Scientist: The target is an HTH arsR-type domain-containing protein from Candidatus Lokiarchaeota archaeon.

Target sequence: MEESKKDKIRLIKKQFRKNTIYKFLQENMEIIANEDRFLILNLLNEKPCLLSDIEEALKKSQPSISHHLRILEKQNLIESNQKGKFKEYSISKQSFEKLLSIWNQWFHEIRLKDF

Starting binder: MSEAEEAEFDFDIFVELFREVFGIEGDRSVLRVLFEAAYSSKTPEQRRRLRRNMQEMVRELREA

Predicted starting complex, target first:
């Protein structure tokens, strides 16, 4: 590989890892690239659900589901509303659409920067 | 290779790239959804460039 081409790749790698977009992706990919959390997001994308609805759909223990919901809510990927004595969870459409948009941009920029 | 075989080859490279870039083992079925969201709209030439770019980045990240 030519030295100038190798230097360009190193610069792109360094810029990407320190870039705000990369840091945003890294935080969100760690959360989303989990089978259980991804299934929860897909369920909530169809309709808001109670904890019991999610538990029934995924056939996982309530502590496991509650753990995942806390992670998703802390990252602002889902929201909750109190309905009587139960919480109803829903996807944060704005946050999820932002994540997918930045993900697609990342794919595109990798191609463009590697010339 | 067929278009489907090329897409699967590129997906396997993407799985490796994801591991090297993010330092985590992502769930393969989730990674396929993420890959397809961006890959499906690309022309064959864009897909060939993407393959080369991904292979280069995997190699460079392993050397670091």
């Amino acid at each position: 590989m030519e030295e100038s081409k190798k230097d360009k790749i190193r610069l792109i790698k360094k810029q990407f890892r320190k870039n705000t977009i990369y840091k945003f992706l890294q935080e969100n990919m760690e959360i989303i690239a989990n089978e259980d959390r991804f299934l929860i997001l897909n369920l909530l994308n169809e309709k808001p659900c109670l904890l019991s609805d999610i538990e029934e759909a995924l056939k996982k223990s309530q502590p496991s589901i509650s753990h995942h919901l806390r992670i998703l809510e802390k990252q602002n990927l889902i929201e909750s509303n109190q309905k009587g004595k139960f919480k109803e969870y829903s996807i944060s459409k704005q946050s999820f659409e932002k994540l997918l948009s930045i993900w697609n941009q990342w794919f595109h920029e990798i191609r463009l920067k590697d010339f | 290779m067929s278009e489907a075989e090329e897409a699967e080859f590129d997906f396997d490279i993407f799985v490796e790239l994801f591991r090297e870039v993010f330092g985590i083992e992502g769930d393969r079925s989730v990674l396929r959804v993420l890959f397809e969201a961006a890959y499906s709209s690309k022309t064959p030439e864009q897909r060939r460039r993407l393959r080369r770019n991904m292979q280069e980045m995997v190699r460079e990240l392993r050397e670091a």

Colleague: All the structures and binding effects here come from computation, not measurement.

Scientist: How would you characterise the effect of E20L on binding to the target?

Colleague: Binding is predicted to be essentially unaltered. Position 20, in the binder's first helix, makes no lasting contact with the target as either glutamate or leucine, so the new hydrophobic side chain presumably has nothing to bury itself against. Contacts appear elsewhere, such as binder I24 against target M29, without a clear benefit. The starting design remains the current lead.

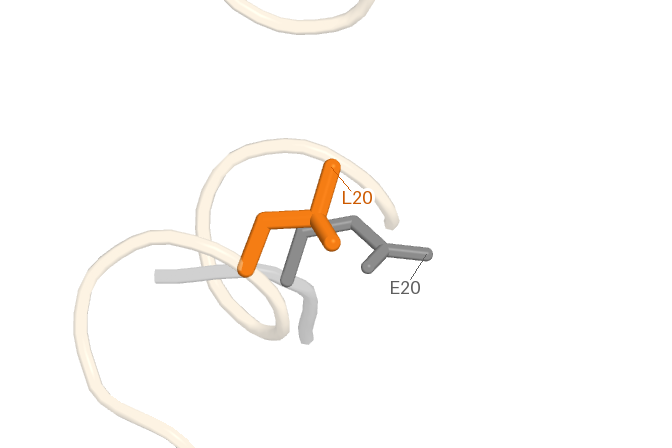
E20L, with the old side chain gray and the new one orange; target residues, blue in these close-ups, are too distant to be drawn here. Dashes in these pictures mark polar contacts in a single prediction; the discussion ignores those that don't recur across predictions.

Scientist: Briefly, what does V30S do to binding?

Colleague: It is predicted to impair it. V30, in the binder's second helix, rests against target I32, A33 and F38. With serine there, the binder can no longer be placed reliably. A small polar side chain probably covers that hydrophobic patch poorly, and its hydroxyl is costly to bury without a partner. Valine stays.

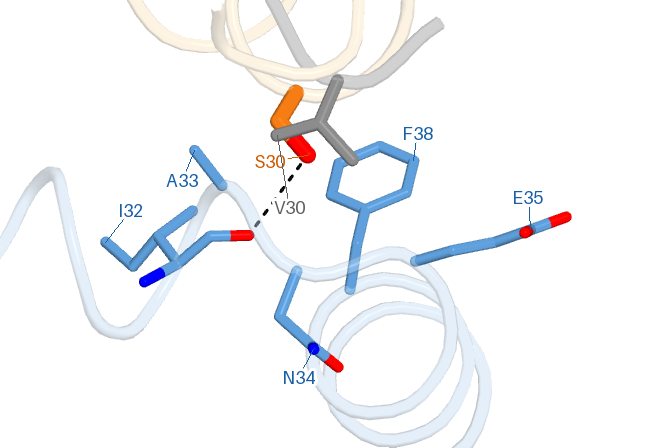
V30S with target I32, A33, N34, E35 and F38.

Scientist: After N53I, how well does this binder bind?

Colleague: About as well as before, by prediction. N53, in the binder's third helix, hydrogen-bonds to the backbone of target I110. Isoleucine gives that up and lies against target R111 and F115 instead. Other contacts shift too: binder R49 gains a hydrogen bond to the backbone of target F115, while binder F35 leaves target F107. It looks like an even trade, and the edit is not kept.

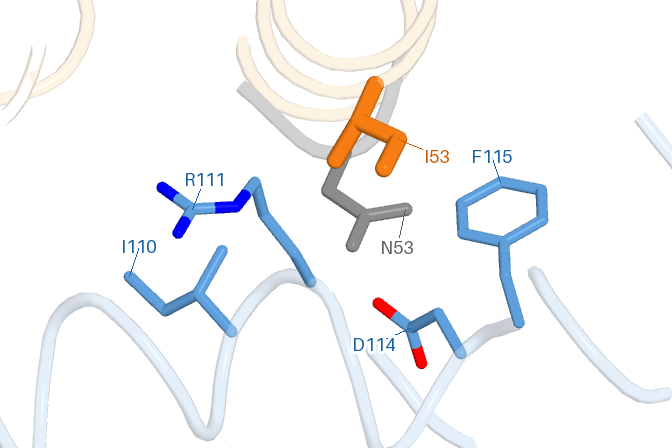
N53I with target I110, R111, D114 and F115.

Scientist: Should I be worried or hopeful about D27Y?

Colleague: Worried, as binding is predicted to worsen. D27 is in the loop between the binder's first two helices. Its backbone hydrogen-bonds to that of target A33, and it sits against target E35, which shares its negative charge. Tyrosine removes that charge, yet the variant has no dependable binding arrangement. Perhaps the loop cannot accommodate the ring, though there are no reliable new contacts to confirm that. The aspartate is retained.

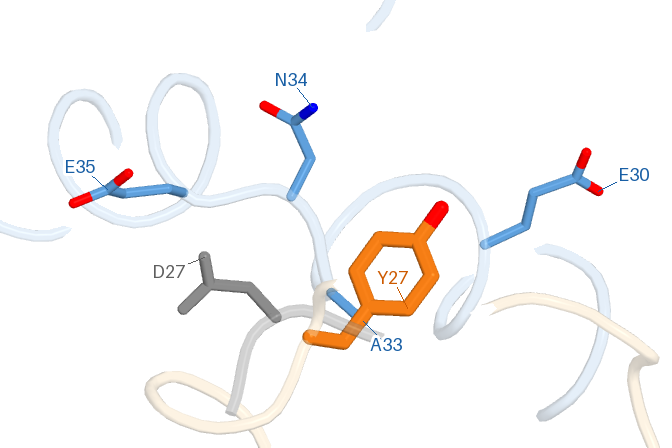
D27Y laid onto the earlier design's pose, with target E30, A33, N34 and E35.

Scientist: Is binding diminished or enhanced in the V30Y variant?

Colleague: Diminished, according to the prediction. Valine's fit against target I32, A33 and F38 gives way to an uncertain placement of the whole binder. Tyrosine is much larger and may crowd the site. Since serine also fares worse, I infer that this position needs a side chain that is both nonpolar and compact. Again valine stays.

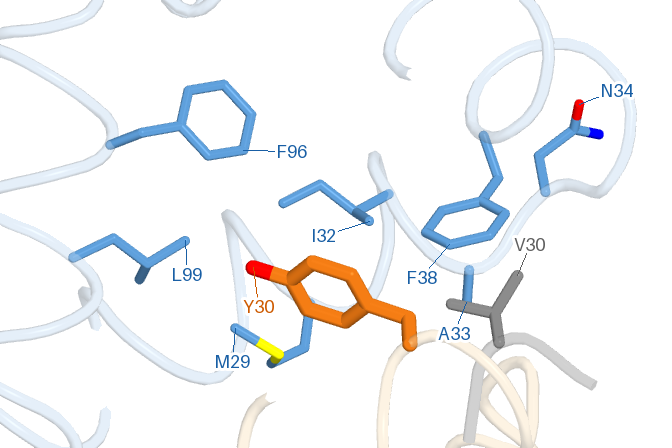
V30Y with target M29, I32, A33, N34, F38, F96 and L99.

Scientist: Characterise the effect of A38K on binding.

Colleague: Predicted binding is about the same. A38, in the binder's second helix, touches target N104 and F107. Lysine hydrogen-bonds to N104 but no longer rests on F107, and binder F35 loses that ring too. Farther away, binder D27 and S29 gain hydrogen bonds to target E35. The polar gains may simply offset the lost packing, so the current lead is unchanged.

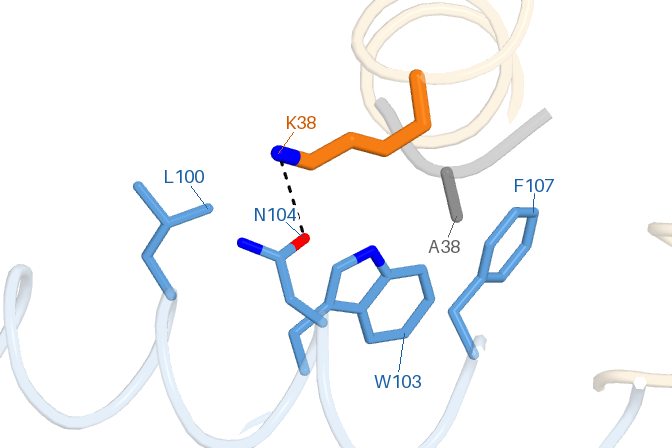
A38K with target L100, W103, N104 and F107.

Scientist: E56D and binding?

Colleague: No appreciable effect is predicted. Position 56, in the binder's third helix, has no persistent contact with the target before or after. Shortening the side chain while keeping its charge gives the interface little to respond to. The edit is left out.

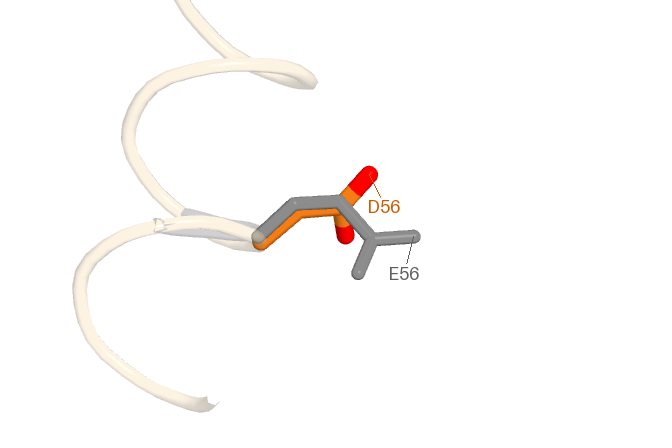
E56D, with the old binder laid onto the new pose and no target residue near enough to be drawn.

Scientist: How well does the binder bind once it carries F18R?

Colleague: Less well than before, the prediction says. F18, in the binder's first helix, nestles against target M29, A33 and W103. With arginine, no convincing complex emerges. The likely reason is that a flexible, charged side chain replaces a nonpolar ring among neighbours that cannot balance its charge. Phenylalanine stays.

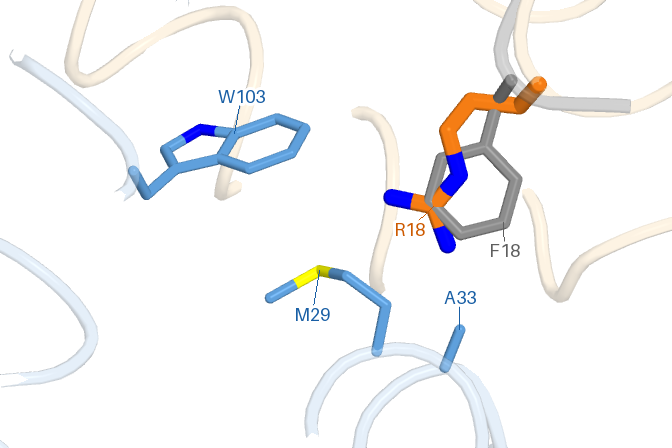
F18R laid onto the earlier design's pose, with target M29, A33 and W103.

Scientist: Is F18Y cause for concern or for optimism?

Colleague: Concern, because binding is expected to weaken. Tyrosine keeps the ring that meets target M29, A33 and W103 and adds only a hydroxyl, yet the binder's position again becomes uncertain. Together with arginine, this suggests a snug, nonpolar site with little tolerance for extra length or polarity. The current lead keeps F18.

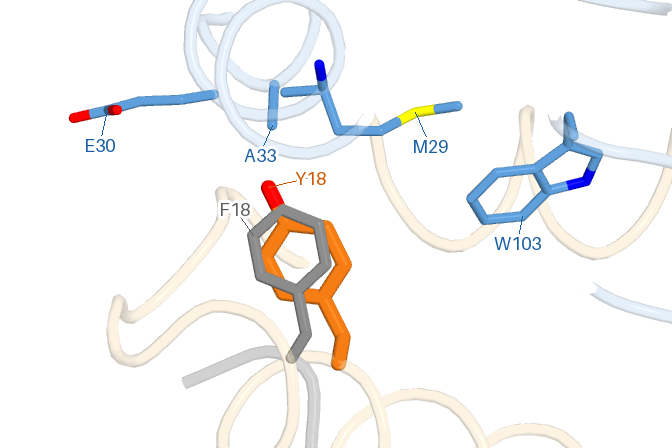
F18Y with target M29, E30, A33 and W103.

Scientist: Does the G26V variant diminish binding or strengthen it?

Colleague: It is predicted to diminish it. G26, in the binder's first loop, only grazes target A33, but with valine the model finds no trustworthy way to dock the binder. So light a contact hardly explains that. Glycine can adopt backbone angles that valine resists, so it may shape the turn that presents binder D27 to the target. Glycine is retained.

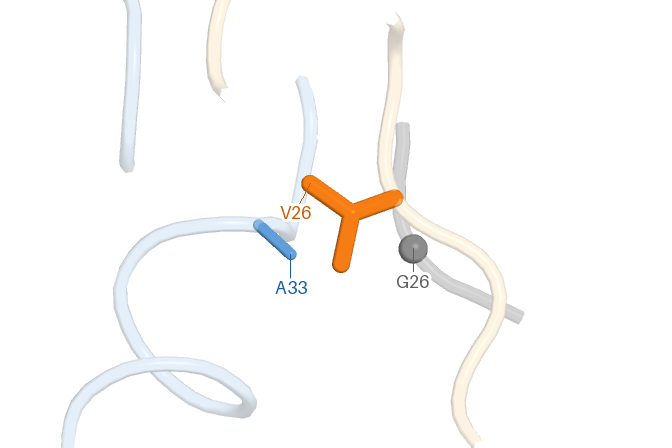
G26V with target A33.

Scientist: Describe how L31E affects binding to the target.

Colleague: Binding suffers in the prediction. L31, in the binder's second helix, just brushes target A33, and the glutamate variant has no well-defined bound position. Again the direct contact says little. Leucine may help hold the binder's own helices together, or a charge may be unwelcome so near the hydrophobic interface. The edit is dropped.

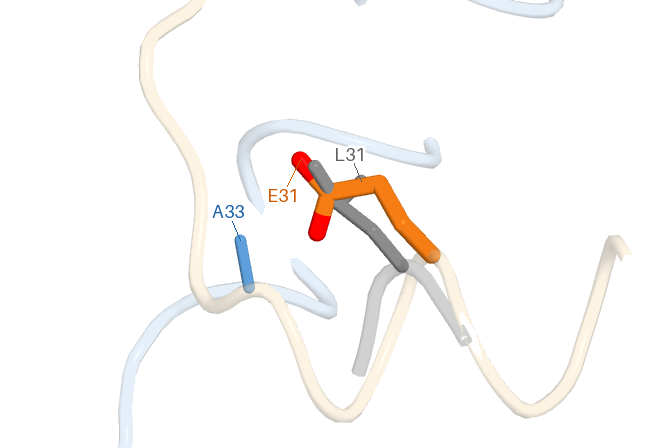
L31E with target A33.

Scientist: Briefly, K42Y and binding?

Colleague: It is predicted to improve it greatly. K42, in the loop between the binder's second and third helices, leans on target F107. Tyrosine keeps that contact and also reaches target R111. A broad ring plausibly suits both an aromatic neighbour and an arginine, whose positive charge lysine would repel.

The binder also shifts on the target. Its L50 gains target I110 and R111, and its L34 gains target F38, while its L61 leaves target K13. The benefit may therefore come partly from the new seating. This variant becomes the current lead.

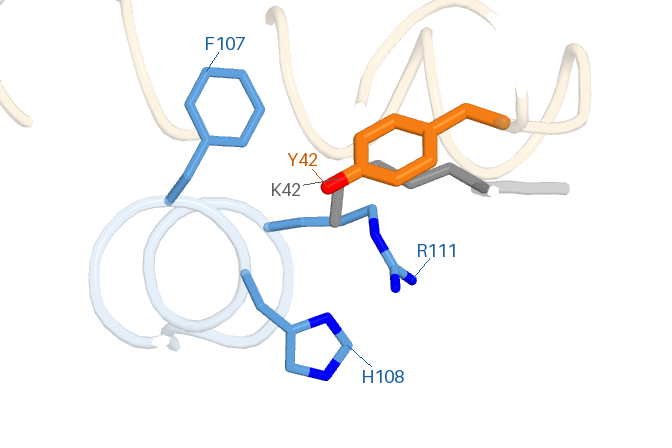
K42Y with target F107, H108 and R111.

Scientist: With E56F added to the current lead, how well does it bind?

Colleague: Probably about as well as before, going by the model. In the shifted arrangement, binder E56 touches target F115, and phenylalanine does the same. Binder V21 gains target F16, while binder E60 loses F115. That residue is the target's last and may be too mobile to reward an aromatic partner. Only K42Y is carried forward.

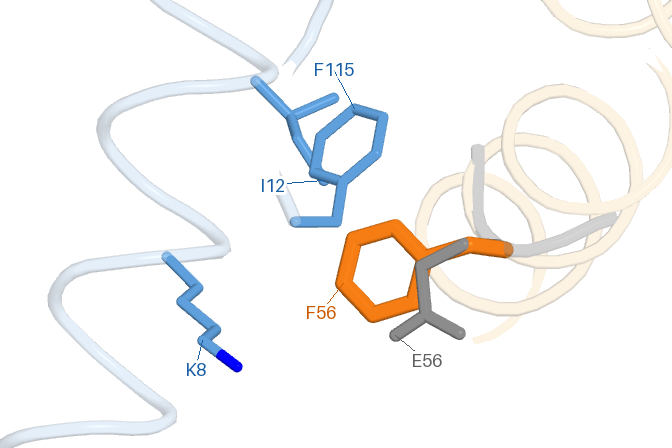
E56F, with the old binder laid onto the new pose, and target K8, I12 and F115.

Scientist: Should D27N make me uneasy or encouraged?

Colleague: Uneasy, since predicted binding worsens. Asparagine keeps the backbone hydrogen bond to target A33 and the contact with target E35, and it removes the like-charge pairing. However, it loses aspartate's contact with target N34. Binder L34 also comes off target F38, while binder R49 gains a hydrogen bond to the backbone of target L112.

Those changes don't fully explain the result. As tyrosine is also unfavourable, aspartate may support the loop's shape in a way that outweighs repulsion from E35. It stays.

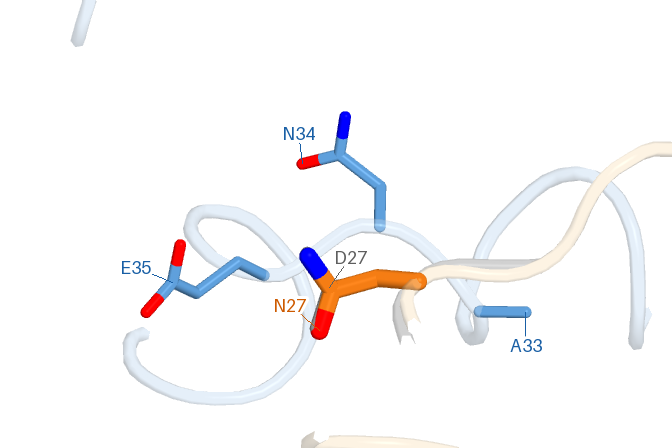
D27N, with the old binder laid onto the new pose, and target A33, N34 and E35.

Scientist: Is binding reduced or increased in the L50F variant?

Colleague: It is predicted to increase. L50, in the binder's third helix, lies against target F107, I110 and R111, and phenylalanine has the same partners. The larger, flatter side chain probably fills that space more completely. Elsewhere, binder F14 gains target W106, while binder V21 loses a backbone hydrogen bond to target Y22. L50F joins K42Y in the current lead.

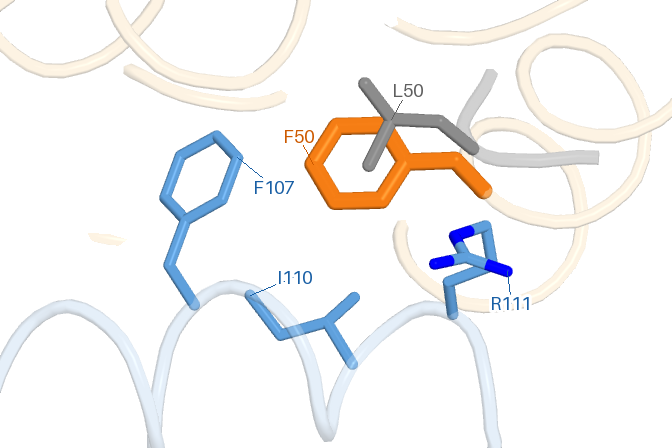
L50F with target F107, I110 and R111.

Scientist: How would you characterise the effect of A38N on binding?

Colleague: Binding improves in the prediction. In the current lead, binder A38 touches just target F107. Asparagine keeps that contact, lies against target H108, and hydrogen-bonds to both N104 and H108. Binder D27 and S29 also gain hydrogen bonds to target E35, and the like-charge approach between D27 and E35 disappears.

Those bonds to E35 also appear with A38K, which brings no predicted gain. I therefore suspect that the short amide matters, reaching polar partners without giving up F107. The comparison is imperfect, because the lysine variant lacks K42Y and L50F. A38N is kept.

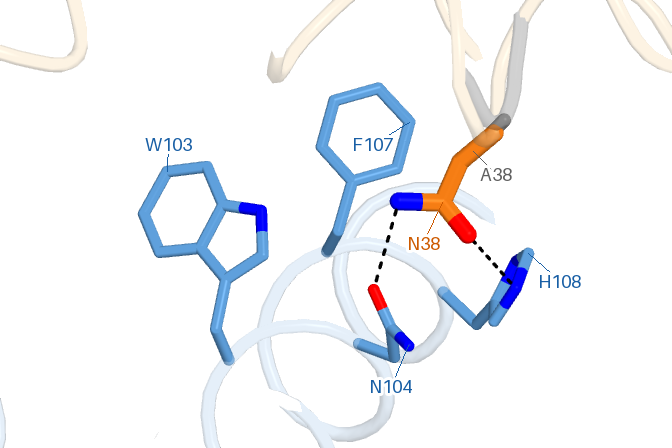
A38N with target W103, N104, F107 and H108.

Scientist: Which design comes out best overall?

Colleague: The one combining K42Y, L50F and A38N. It is predicted to bind far better than the starting design, and its interface is modelled with confidence.

Final sequence: MSEAEEAEFDFDIFVELFREVFGIEGDRSVLRVLFEANYSSYTPEQRRRFRRNMQEMVRELREA

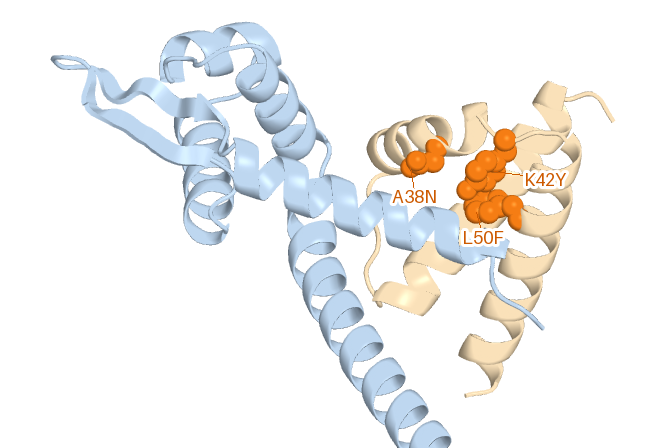
The whole final complex, with the target pale blue, the binder pale orange and the side chains that differ from the start as orange spheres.

Scientist: So what does this target want from a binder?

Colleague: The predictions favor nonpolar coverage of its hydrophobic face. Binder F14, F18 and F22 gather around target W103, with F18 also meeting target M29, while binder V30, V33 and L34 cover target F38. Of these, only positions 18 and 30 are probed, and they appear to need an unadorned phenylalanine ring and a compact hydrophobe, respectively.

The predicted gains cluster around target F107. They favor aromatic side chains at binder positions 42 and 50, against F107 and R111, and a short amide at 38 that hydrogen-bonds to target N104 and H108. In the final design, binder Y42 hydrogen-bonds to H108 as well.

The predictions argue against added polarity or bulk at binder positions 18 and 30, a negative charge in place of L31, and replacing G26 or D27 in the first loop, even where doing so removes an apparent charge conflict. Extra hydrophobicity at binder positions 20, 53 or 56 brings no clear predicted benefit, so it seems best placed where the target offers a well-formed surface to fit against.